The starting design is a 79-residue minibinder whose two helices lie against a NIPSNAP domain-containing protein from Alphaproteobacteria.

Target sequence: MSWNVVSTIVARPNPGGAITSMGRMARAAAIMREHGVSANIGRVFYGRDFGSLVMYAGSENYEKHLTNMGAAMADPAFMALQAEISSMPASEFTDGMRVWRNIGKVDPEKYGYTSHRFYMVPAKNVQKALDMLPSVQAMAEPYNLGVNMSVSAFGTPMLMTVNYQASSLADAGKAIDGMSASPEWQQSVTDAGALGTLVGSSLVVPAM

Starting binder sequence: SEELKEEIEELAKKLVKVSKKMAKVFKKMKESEAEGDKEAYEKYKEEFEKLLKRFRKLLKKQDKAFKEYFEELRKEELS

The binder's first helix runs from target Met208, past Ala26, Arg27 and Ile31, to the acidic pair Glu34 and Asp75. Its second helix covers target Ile19, Met22 and Gly23 and reaches the strand residues Arg43, Phe45 and Ala207. All structures and binding effects described here are computed, and none is measured. Each trial mutates the parent, meaning the best design so far, and is compared with it.

Trial 1. Binder Phe70, on the second helix, rests against target Ile19 and Met22. What does Phe70Tyr do?

Result: Predicted affinity decreases, and the binder can no longer be placed reliably. The added hydroxyl may be costly to bury against these nonpolar side chains. Phe70 stays.

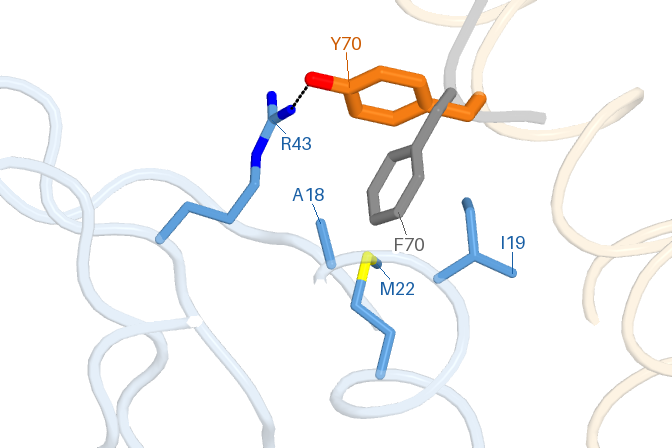
Phe70Tyr is shown with the old side chain in gray, the new one in orange, and target Ala18, Ile19, Met22 and Arg43 in blue. Here and below, any dashes link polar atoms that lie close in one sampled model; a bond that most other predictions lack is treated as absent in the text.

Trial 2. Binder Gln62, on the second helix, only grazes target Gly23 and Ala26. How does Gln62Phe fare?

Result: The predicted effect is negative, with no dependable bound arrangement. A rigid ring may not fit so close to the target helix.

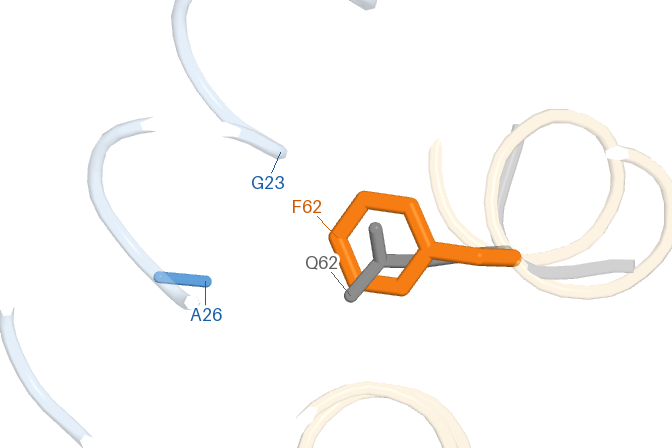
Gln62Phe is overlaid on the parent's pose beside target Gly23 and Ala26.

Trial 3. Binder Val16, on the first helix, sits against target Arg27 and Ile31. What follows from Val16Phe?

Result: Predicted affinity decreases. The binder's position becomes uncertain, perhaps because phenylalanine needs more room than the valine site offers.

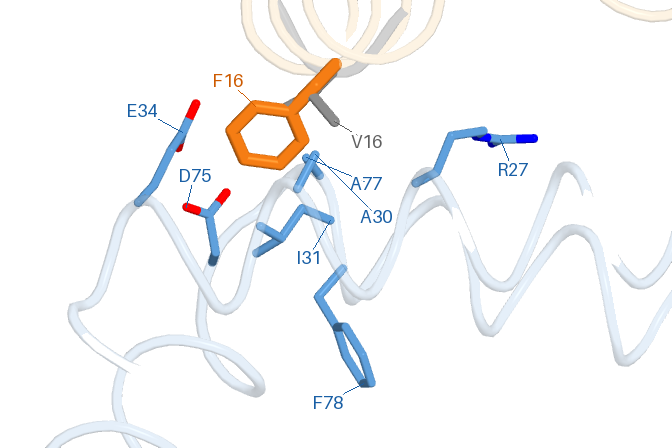
Val16Phe is overlaid on the parent's pose near target Arg27, Ala30, Ile31 and Glu34.

Trial 4. Binder Lys20, on the first helix, forms salt bridges with target Glu34 and Asp75 and touches Ala77. What is the effect of Lys20Leu?

Result: The predicted effect is negative, and no convincing complex emerges. Leucine cannot pair with the two carboxylates, which probably accounts for the loss.

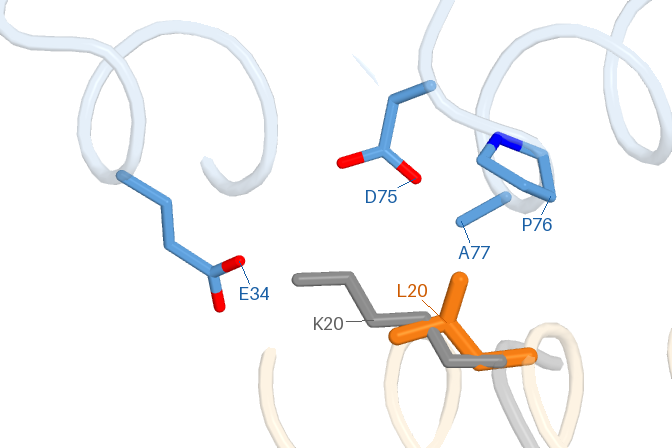
Lys20Leu appears with target Glu34, Asp75, Pro76 and Ala77.

Trial 5. With binder Lys20 still bridging target Glu34 and Asp75, what does Lys20Arg do?

Result: Predicted affinity increases, and this variant becomes the parent. Arg20 keeps both salt bridges, though it no longer rests on target Ala77. Its broad guanidinium group may span the two acids better than lysine's single amino group.

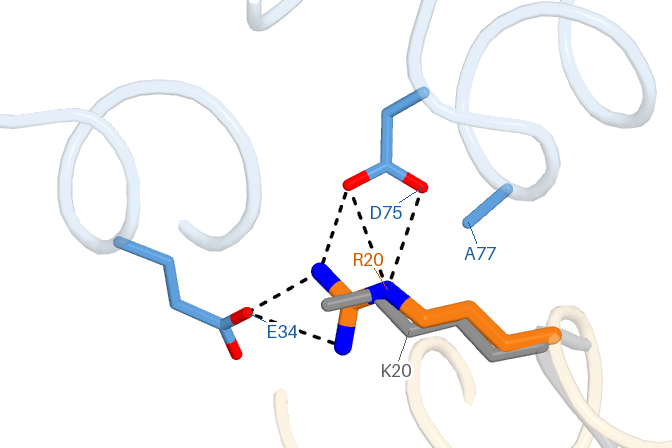
Lys20Arg appears with target Glu34, Asp75 and Ala77.

Trial 6. Binder Lys5, early in the first helix, leans on target Met208. How does Lys5Arg compare?

Result: Predicted affinity is essentially unchanged, so Lys5 stays. Arginine touches the same methionine, and either side chain can probably supply that contact through its hydrocarbon stem.

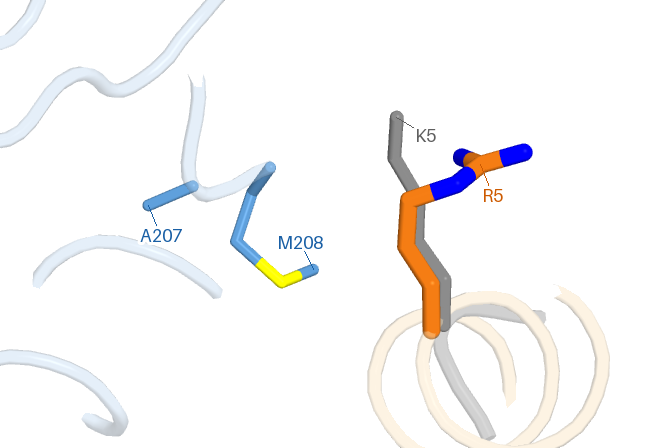
Lys5Arg is shown beside target Ala207 and Met208.

Trial 7. Binder Val16 contacts target Arg27 and Ile31. What happens with Val16Asp?

Result: Predicted affinity decreases sharply, leaving no trustworthy pose. Although Arg27 offers a nearby positive charge, stripping water from a carboxylate beside Ile31 may cost more than any pairing returns. Aspartate is also a poor helix former.

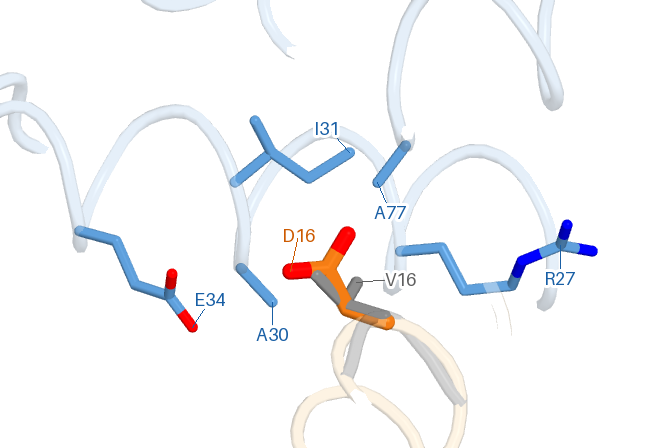
Val16Asp is overlaid on the parent's pose near target Arg27, Ile31 and Glu34.

Trial 8. At the same binder site, against target Arg27 and Ile31, how does Val16Leu fare?

Result: The predicted effect is strongly negative, and the binding mode is unresolved. Nonpolar character alone is apparently insufficient. Together with the phenylalanine and aspartate variants, this suggests a site that needs a side chain both compact and hydrophobic.

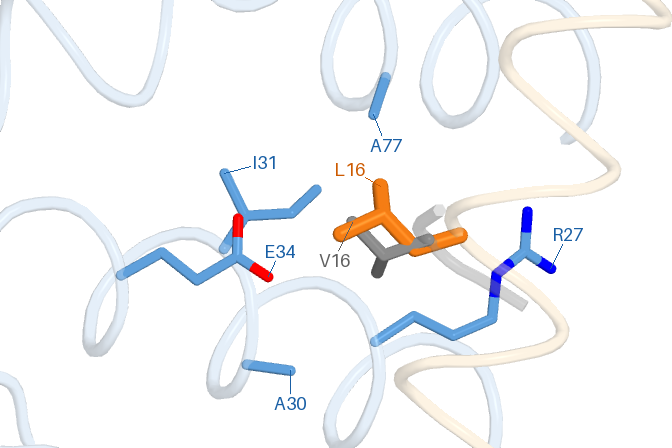
Val16Leu appears among target Arg27, Ala30, Ile31, Glu34 and Ala77.

Trial 9. Binder Lys5 lies against target Met208. What does Lys5Phe do?

Result: Predicted affinity decreases. The ring touches Met208, but binder Glu9 loses its own contact with that residue. Phenylalanine may therefore disturb neighboring packing more than it adds to it.

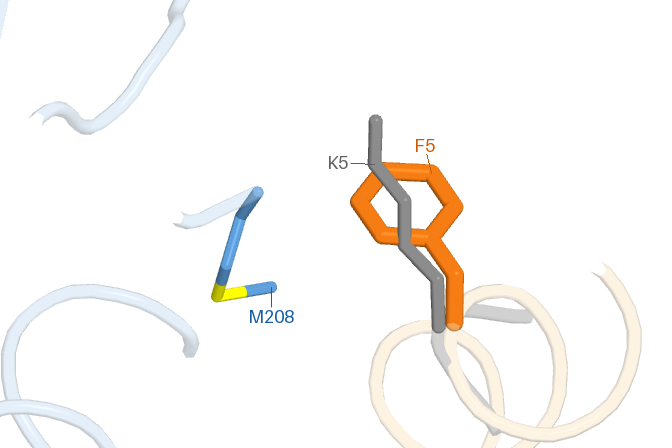
Lys5Phe is shown beside target Met208.

Trial 10. Binder Ser19, on the first helix, touches target Ala77. What follows from Ser19Glu?

Result: The predicted effect is negative. Glu19 keeps the Ala77 contact and forms a salt bridge with target Arg27, but it also comes close to target Glu84. Repulsion between the two acids plausibly outweighs the new pairing.

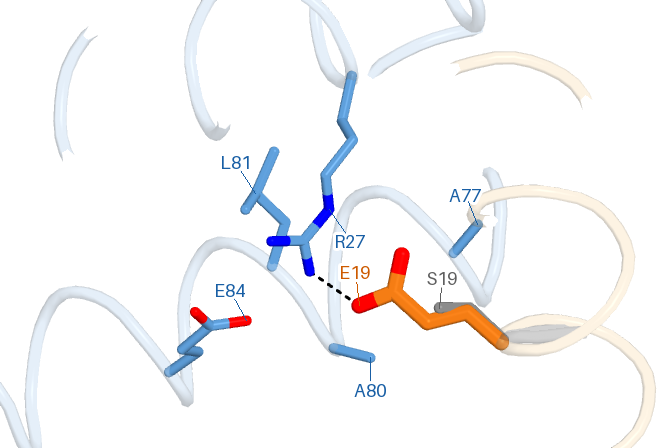
Ser19Glu appears with target Arg27, Ala77, Ala80, Leu81 and Glu84.

Trial 11. Binder Tyr69, on the second helix, hydrogen-bonds to the backbone of target Ala207 and lies against Ala207 and Met208. How does Tyr69Leu compare?

Result: Predicted affinity holds about level, and the parent keeps Tyr69. Leucine loses the hydrogen bond and only brushes Ala207. The contacts do not explain why this costs so little.

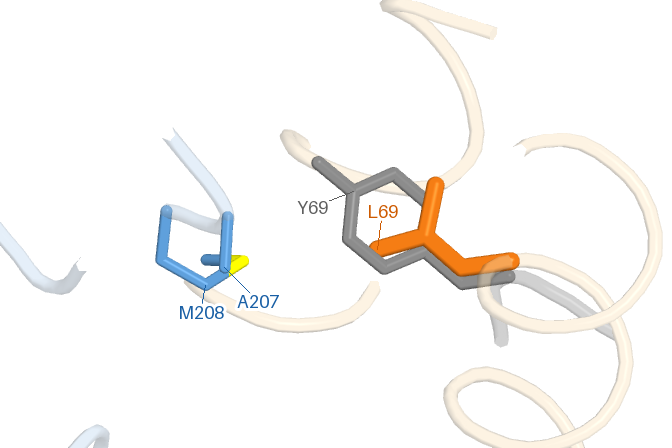
Tyr69Leu is shown beside target Ala207 and Met208.

Trial 12. Binder Lys67, on the second helix, rests on target Ile19. What is the effect of Lys67Trp?

Result: Predicted affinity decreases. Tryptophan still touches Ile19 and finds no new partner for its large ring, so the contacts give no clear reason for the decline.

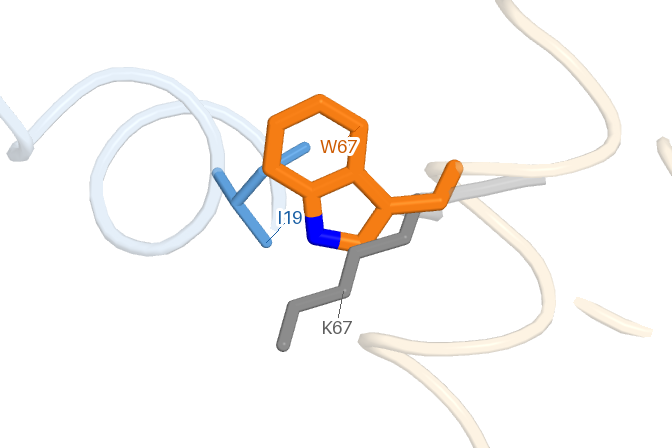
Lys67Trp is shown beside target Ile19.

Trial 13. Binder Arg20 pairs with target Glu34 and Asp75. What happens with Arg20Phe?

Result: The predicted effect is strongly negative, with no reliable placement of the binder. As with leucine earlier, a nonpolar side chain probably leaves the two acids without a compensating charge.

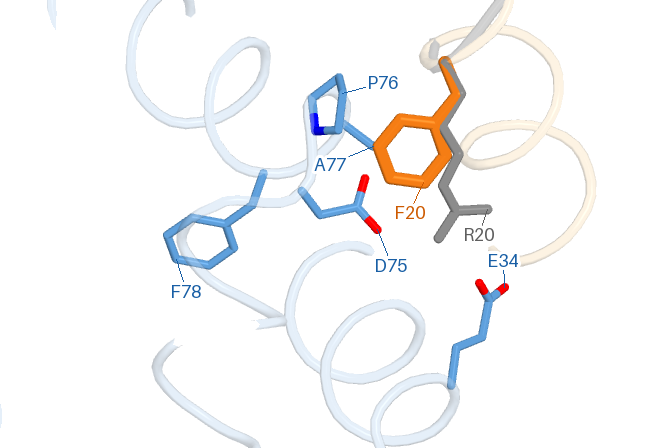
Arg20Phe is overlaid on the parent's pose near target Glu34, Asp75 and Ala77.

Trial 14. Binder Glu77, late in the second helix, forms a salt bridge with target Arg43 and touches Phe45. What does Glu77Asp do?

Result: The predicted effect is neutral, and Glu77 stays. Aspartate makes both contacts, suggesting that this site tolerates a shorter acid.

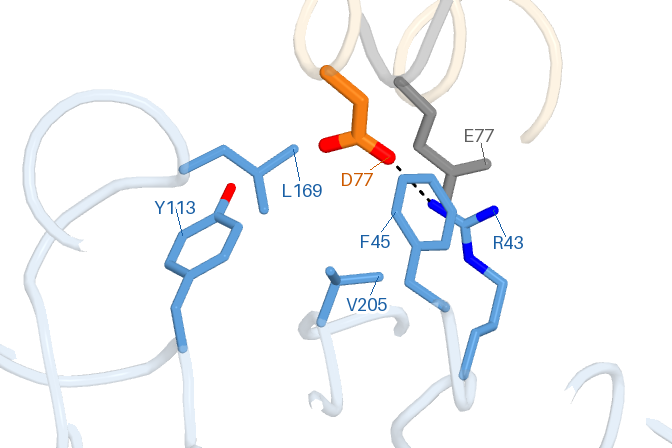
Glu77Asp appears near target Arg43 and Phe45, with the parent overlaid on the variant's pose.

Trial 15. Binder Phe66, on the second helix, contacts target Ile19, Met22, Gly23, Ala26 and Met208. How does Phe66Val fare?

Result: Predicted affinity increases greatly, and this variant, which also carries Arg20, becomes the parent. Val66 touches only Ile19 and Met22, while binder Gln62 now settles against target Gly23. Removing the bulky ring may let the helix seat more closely, so that the interface fits better even though this residue touches less.

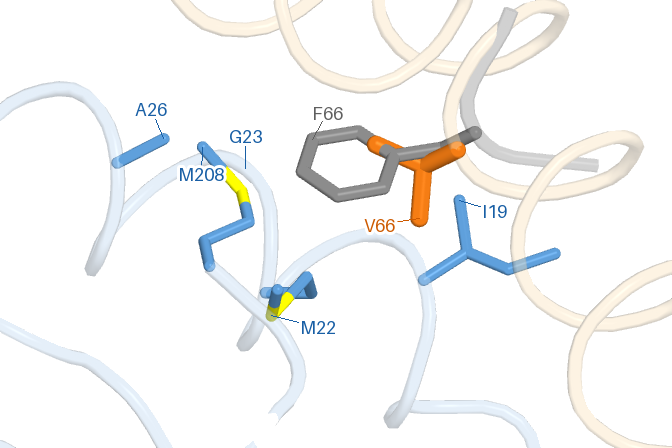
Phe66Val appears among target Ile19, Met22, Gly23, Ala26 and Met208.

Trial 16. Binder Val25, on the first helix, has no lasting contact with the target. What follows from Val25Ala?

Result: Predicted affinity stays about the same, and Val25 is retained. Alanine makes no steady contact either, probably because the position lies outside the interface.

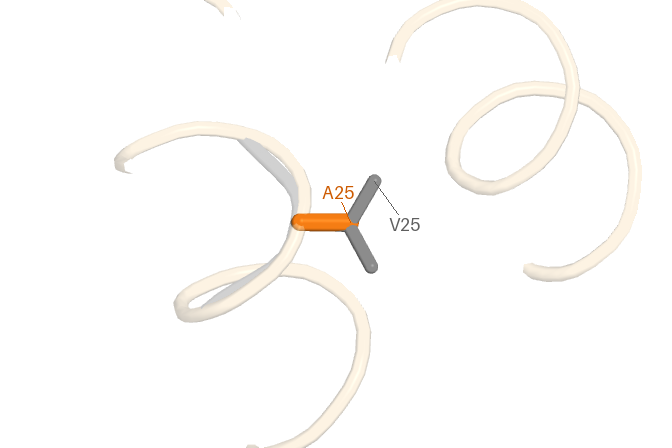
Val25Ala is shown with no target residue near enough to draw.

Trial 17. Binder Lys67 still lies against target Ile19. What does Lys67Glu do?

Result: The predicted effect is neutral, so Lys67 stays. Glutamate preserves the Ile19 contact despite the reversed charge. Given the tryptophan result, a flexible polar side chain may matter more here than the sign of its charge.

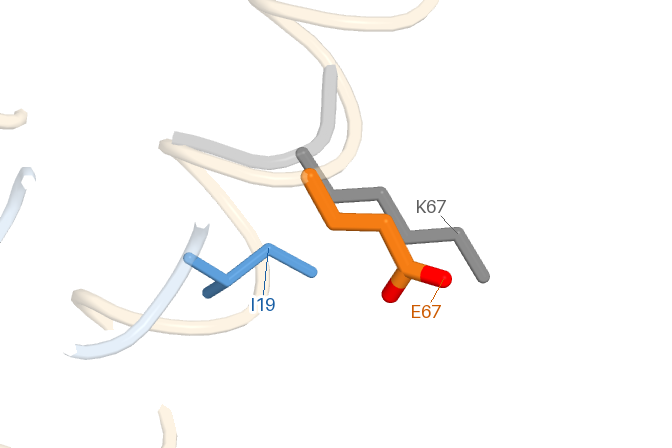
Lys67Glu is shown beside target Ile19.

Trial 18. In the parent carrying Val66, binder Glu77 pairs with target Arg43 and touches Phe45. How does Glu77Asp fare in this setting?

Result: Predicted affinity is again about unchanged, and Glu77 remains. Both contacts persist, consistent with either acid being able to reach Arg43.

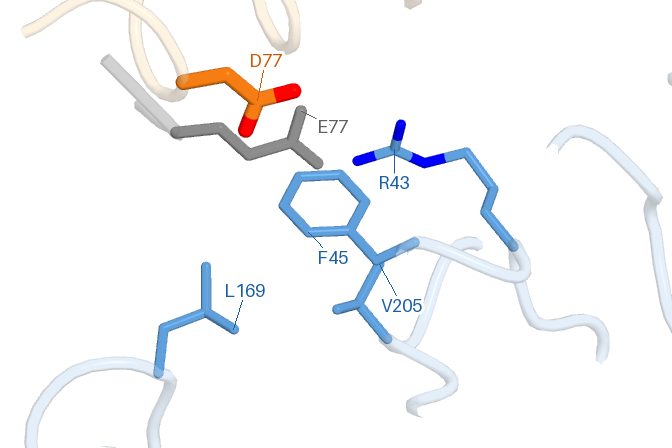
Glu77Asp appears with target Arg43, Phe45, Leu169 and Val205.

The best design overall is Lys20Arg + Phe66Val, with a confidently modelled interface and a predicted affinity far above that of the starting design.

Final binder sequence: SEELKEEIEELAKKLVKVSRKMAKVFKKMKESEAEGDKEAYEKYKEEFEKLLKRFRKLLKKQDKAVKEYFEELRKEELS

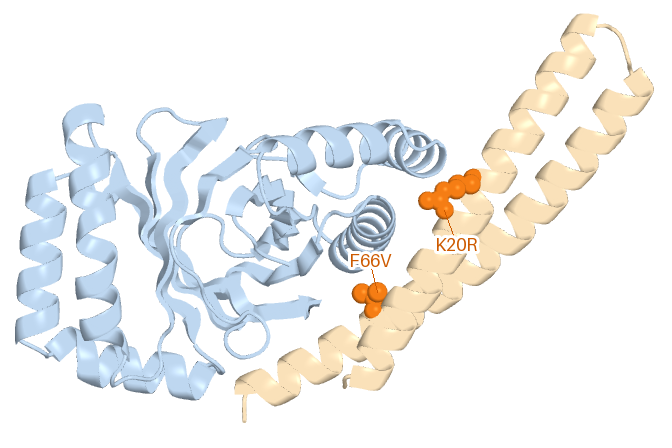
The whole final complex shows the target in pale blue and the binder in pale orange, with the mutated side chains Arg20 and Val66 as orange spheres.

Against this target, the predictions favor closely fitted nonpolar packing alongside a well-placed positive charge. On the binder's first helix, position 20 does best with arginine facing target Glu34 and Asp75, with lysine next and the nonpolar replacements behind. Position 16 favors compact valine against target Arg27 and Ile31. On the second helix, valine is much preferred to phenylalanine at position 66, and phenylalanine to tyrosine at position 70, both over target Ile19 and Met22.

Other binder positions look more permissive. Either acid serves at 77 opposite target Arg43, lysine or arginine at 5, lysine or glutamate at 67, and tyrosine or leucine at 69.

The predictions argue against removing the positive charge at binder position 20, enlarging position 16 or making it acidic, and placing glutamate at 19 near target Glu84. They also disfavor aromatic bulk at binder positions 5, 62 and 67. This surface appears to reward a side chain that fits the available space over one that simply offers more hydrophobic area.